# A minibinder on the helix and strand of a DUF721 domain

The starting design, an 83-residue minibinder, rested its first helix against a helix and a strand of its target, a DUF721 domain-containing protein from a Poribacteria bacterium. Every structure and binding outcome here was computed, and nothing was measured.

Target sequence: MMQYKNTKKNLTEFQSAVVEVYRQQLAKYLPGVDILDAFATDGIIQVRLNDAAMRDFATGKRVVRLAIKVEDQFNVTLLPHVIPHEN

Starting design: SIRTEYTVPLSDALTVIHPFLRAIDKNPGAEMKYDDKRRLLTLEFKGMELIYELDPDAPPPPNPYGYTKDNTEDFIEAALANN

Binder L14, I17 and L21 covered a largely nonpolar surface around target M54, F57 and V64, while binder H18 and R22 reached target E71. The binder's sheet bordered target F57, and its second helix met the target strand. Below, residues belong to the binder unless assigned to the target, and the parent sequence is the best design up to that point.

## The first helix and the adjoining sheet

M32->Q was predicted to be harmful. Methionine had lain against target F57 and K61, whereas glutamine kept only the phenylalanine contact. A polar amide probably suited the ring and the lysine's hydrocarbon stem less well.

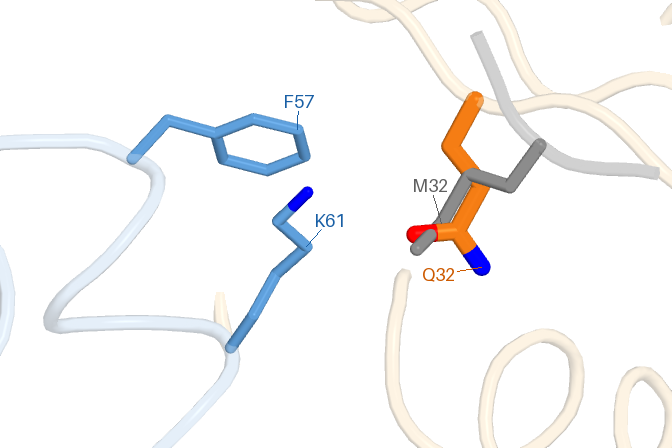
M32->Q beside target F57 and K61, with the old side chain gray, the new one orange and target residues blue. Dashes in these pictures mark polar contacts in a single prediction; the text goes by what most predictions agree on, which may be fewer bonds.

With A13->R/I17->L/L21->E/R22->L, predicted affinity fell sharply. The binder could not be placed reliably, so its new contacts were unknown. Charges replaced nonpolar groups that had faced target M54 and V64, and leucine could not reproduce the salt bridges from R22 to target E71 and D72. Any of these changes may have contributed.

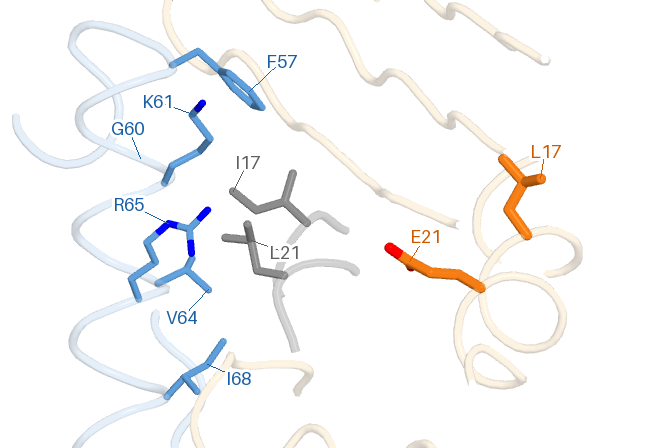
I17->L and L21->E, laid onto the parent's pose near target F57, K61, V64 and R65.

L14->M/I17->V/L21->M/R22->Y was predicted to be strongly deleterious, again with no dependable placement. L14 had nestled between the target's helix and strand. Positions 14, 17 and 21 stayed hydrophobic, so altered shape or the lost charge at position 22 was a plausible cause.

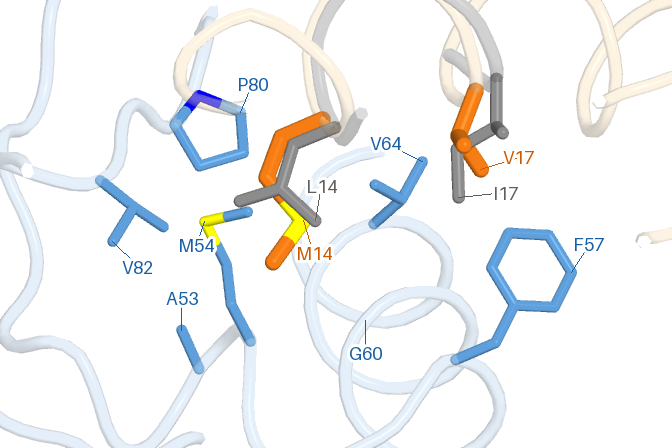
L14->M and I17->V among target M54, F57, V64 and P80.

M32->F/Y34->F was expected to give a weaker binder. Both new rings touched target F57, and L10 gained target M54, but position 32 lost target K61, as it had with glutamine. Flexible methionine may have fitted better, although the missing Y34 hydroxyl could also have mattered.

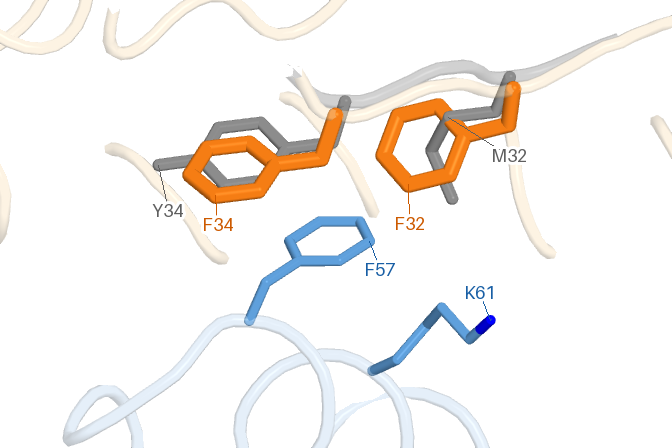
M32->F and Y34->F next to target F57 and K61.

## The leading loop and the helical face

S11->Y was predicted to be beneficial and entered the parent sequence. In the loop before the first helix, serine had only grazed target V82 and P84, whereas tyrosine rested against both. L14 also reached target V63. The added nonpolar contact apparently outweighed losing the T15 hydrogen bond to target H81 and the L21 contact with target K61.

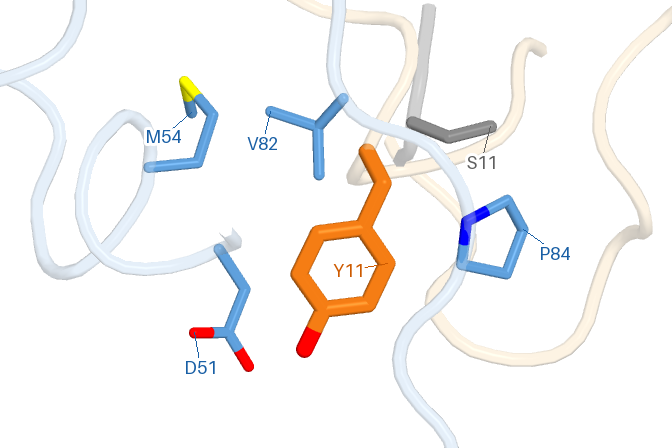
S11->Y near target M54, V82 and P84.

L14->A/I17->V/R22->I/D25->A was predicted to destabilize the complex severely, and no trustworthy arrangement emerged. The mutations shortened central hydrophobic side chains and removed the charges that had paired R22 with target E71 and D72, and D25 with target R65. Their separate costs could not be distinguished.

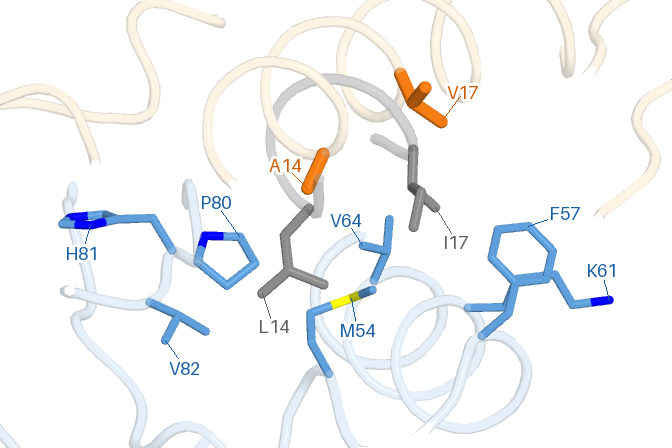
L14->A and I17->V, superimposed on the parent's pose by target M54, F57, V64 and P80.

Predicted affinity also fell steeply for I17->R/Y34->R, whose position on the target was uncertain. Both original residues had touched target F57. Arginines there would probably bring positive charge onto a nonpolar patch close to target K61.

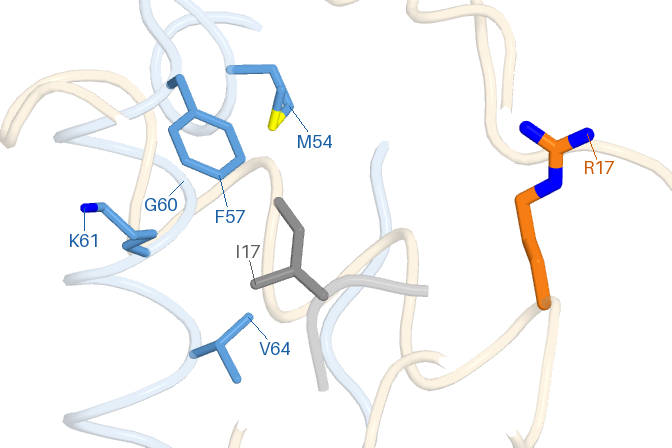
I17->R, laid onto the parent's pose beside target F57, K61 and V64.

T4->I/T15->I/N63->E/N71->A was predicted to be helpful, and all four mutations were carried forward. T15 had skimmed target P80 and H81, while the more hydrophobic isoleucine settled against that histidine. The other mutated positions had no persistent target contact before or after. Elsewhere, L10 replaced A13 against target M54, and Y65 gained target T77 as Y67 left target L79. No single mutation could be credited.

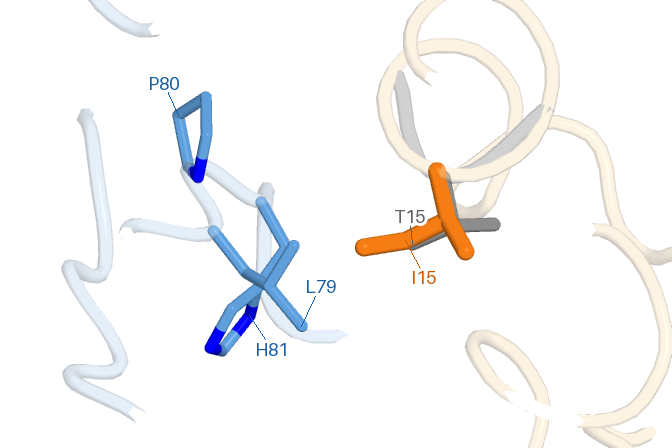
T15->I alongside target L79, P80 and H81.

## The hydrophobic centre

L10->W/Y11->S/I17->W/Y34->L was expected to be a much weaker binder. Isoleucine at position 17 had touched target F57 and V64, and tryptophan extended to target M54, G60 and K61 as well. The other mutated positions kept their partners, but M32 lost target K61 and L41 lost target F57. The bulky indole may have displaced the sheet.

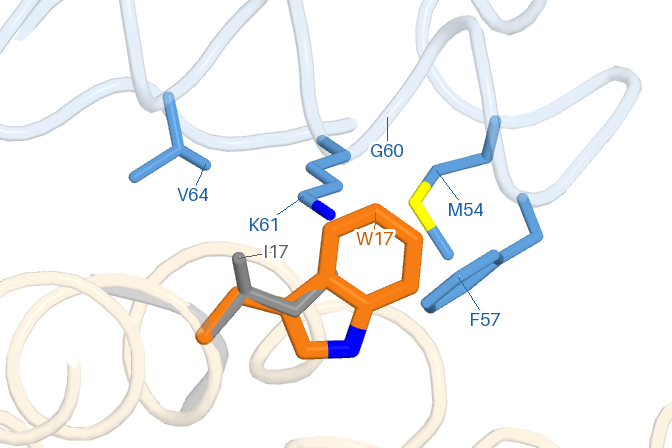
I17->W amid target M54, F57, G60, K61 and V64.

L10->Y/L14->F/I17->R/Y65->W was predicted to be very harmful. F14 additionally reached target A53, V63 and V82, but R17 lost target V64 and Y10 only brushed target M54. W65 retained tyrosine's partners on the target strand. Crowding at position 14 or charge at position 17 could have explained the decline.

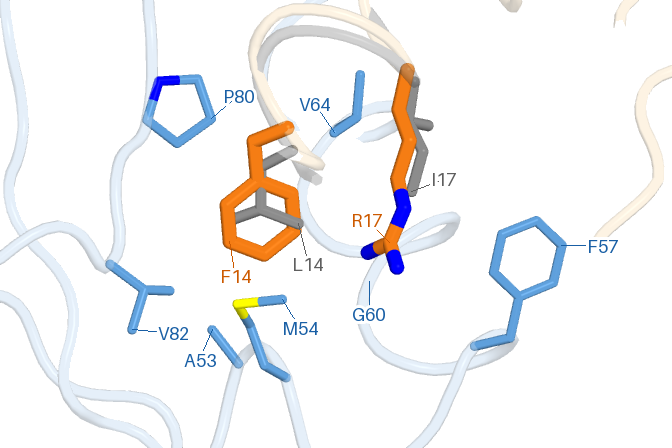
L14->F and I17->R facing target A53, M54, F57 and V64.

For Y11->L/I17->Y/L21->T/Y65->F, predicted affinity fell. L11 added target V82, and Y17 added target G60 and K61. However, T21 exchanged target V64 for I68, and F65 lost target T77. Threonine, shorter than leucine and less suited to a helix, was one possible liability, and the ring at position 17 another.

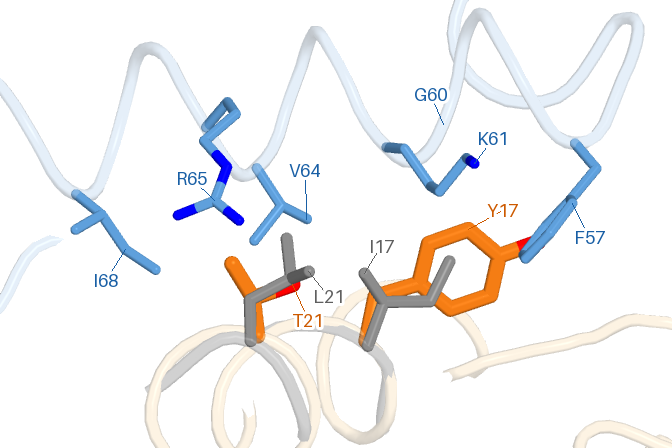
I17->Y and L21->T along target F57, K61, V64, R65 and I68.

## The acidic edge and the patch around target F57

H18->Y was predicted to be deleterious. Tyrosine preserved the hydrogen bond to target E71 and the contacts with target V64 and I68, but lost target L79, while Y65 lost target T77. Histidine's compact ring seemed better able to span the target's helix and strand.

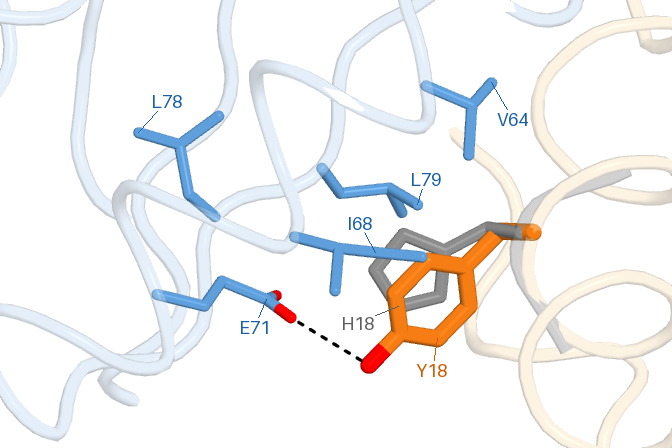
H18->Y near target V64, I68, E71 and L79.

Y11->S/I17->M was predicted to be neutral and was not retained. Methionine kept target F57 and V64 and added target G60, while serine gave up target P84. Since tyrosine had earlier improved on serine, methionine may have offset its loss, or Y11 may have mattered less in this parent sequence.

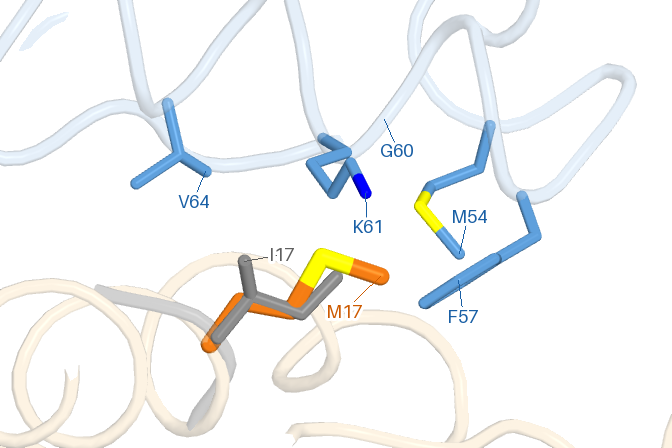
I17->M beside target F57, G60 and V64.

L10->S/H18->N was predicted to destabilize the complex. Serine let go of target M54. Asparagine, like tyrosine before it, still hydrogen-bonded to target E71 but missed target L79. This again suggested that H18 supplied more than a hydrogen bond, though the loop mutation may have shared the cost.

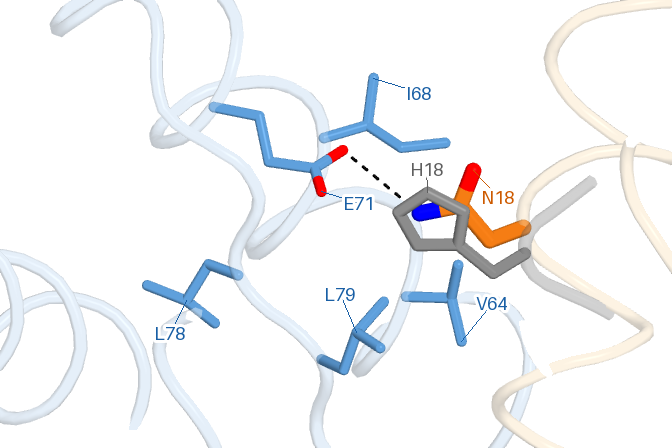
H18->N among target V64, I68, E71 and L79.

With L14->F/R22->F, predicted affinity fell greatly. F14 again spread to target A53, V63 and V82, whereas F22 forfeited the salt bridges to target E71 and D72 and scarcely reached target I68. H18 also lost that isoleucine, and I15 left target H81. Lost charge pairing and an oversized central residue were both plausible causes.

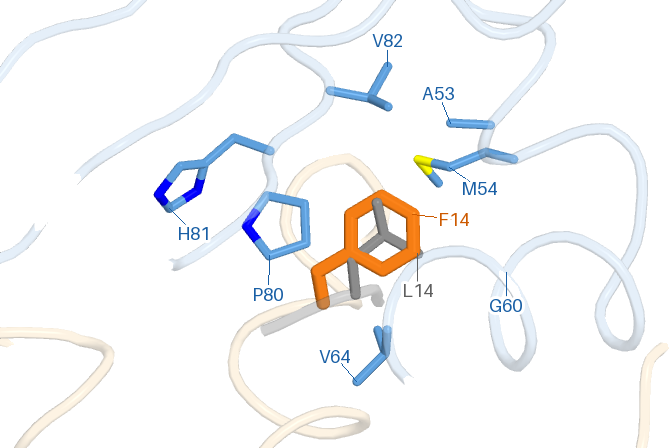
L14->F surrounded by target A53, M54, G60, V64 and P80.

L41->A/Y67->F was predicted to stabilize the complex and became the parent sequence. In the sheet, the smaller alanine still touched target F57, while position 67 made no lasting target contact with either ring. D12 now met target H81 and hydrogen-bonded to the backbone of target V82, although I15 left that histidine. The binder may have settled differently, but contacts at the mutated positions did not explain the gain.

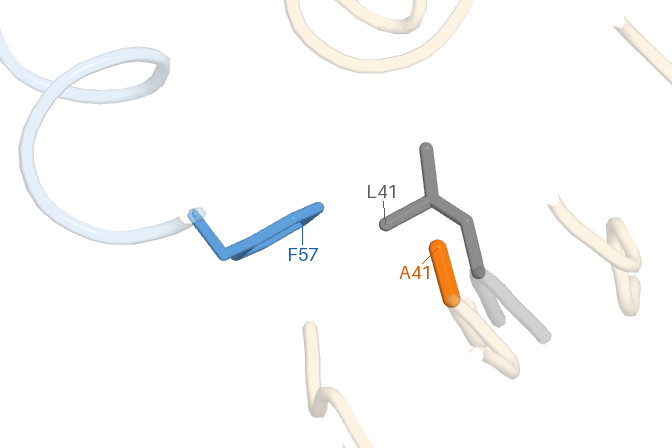
L41->A next to target F57.

## The whole interface

The best design combined T4->I/S11->Y/T15->I/L41->A/N63->E/Y67->F/N71->A and was expected to be a far stronger binder than the starting design.

Final sequence: SIRIEYTVPLYDALIVIHPFLRAIDKNPGAEMKYDDKRRLATLEFKGMELIYELDPDAPPPPEPYGFTKDATEDFIEAALANN

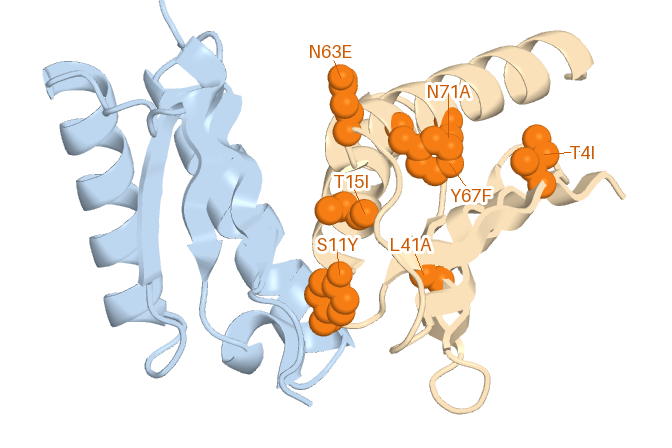
The final complex, with the target pale blue, the binder pale orange and side chains that differ from the start as orange spheres.

The predictions favored medium-sized aliphatic residues at binder positions 14, 17 and 21, covering the surface around target M54, F57 and V64. They favored H18 between target E71 and L79, R22 opposite target E71 and D72, and M32 and Y34 beside target F57, where a small residue sufficed at position 41. Along the target strand and the loop after it, the preferred design placed Y11 against target P84 and hydrogen-bonded D12 and Y65 to the target backbone.

Designs with charges or large rings in the hydrophobic centre, a shortened L14, or replacements for H18, R22 or M32 were disfavored. Most of those mutations came in combinations, so the clearest individual predictions were for keeping H18 and M32.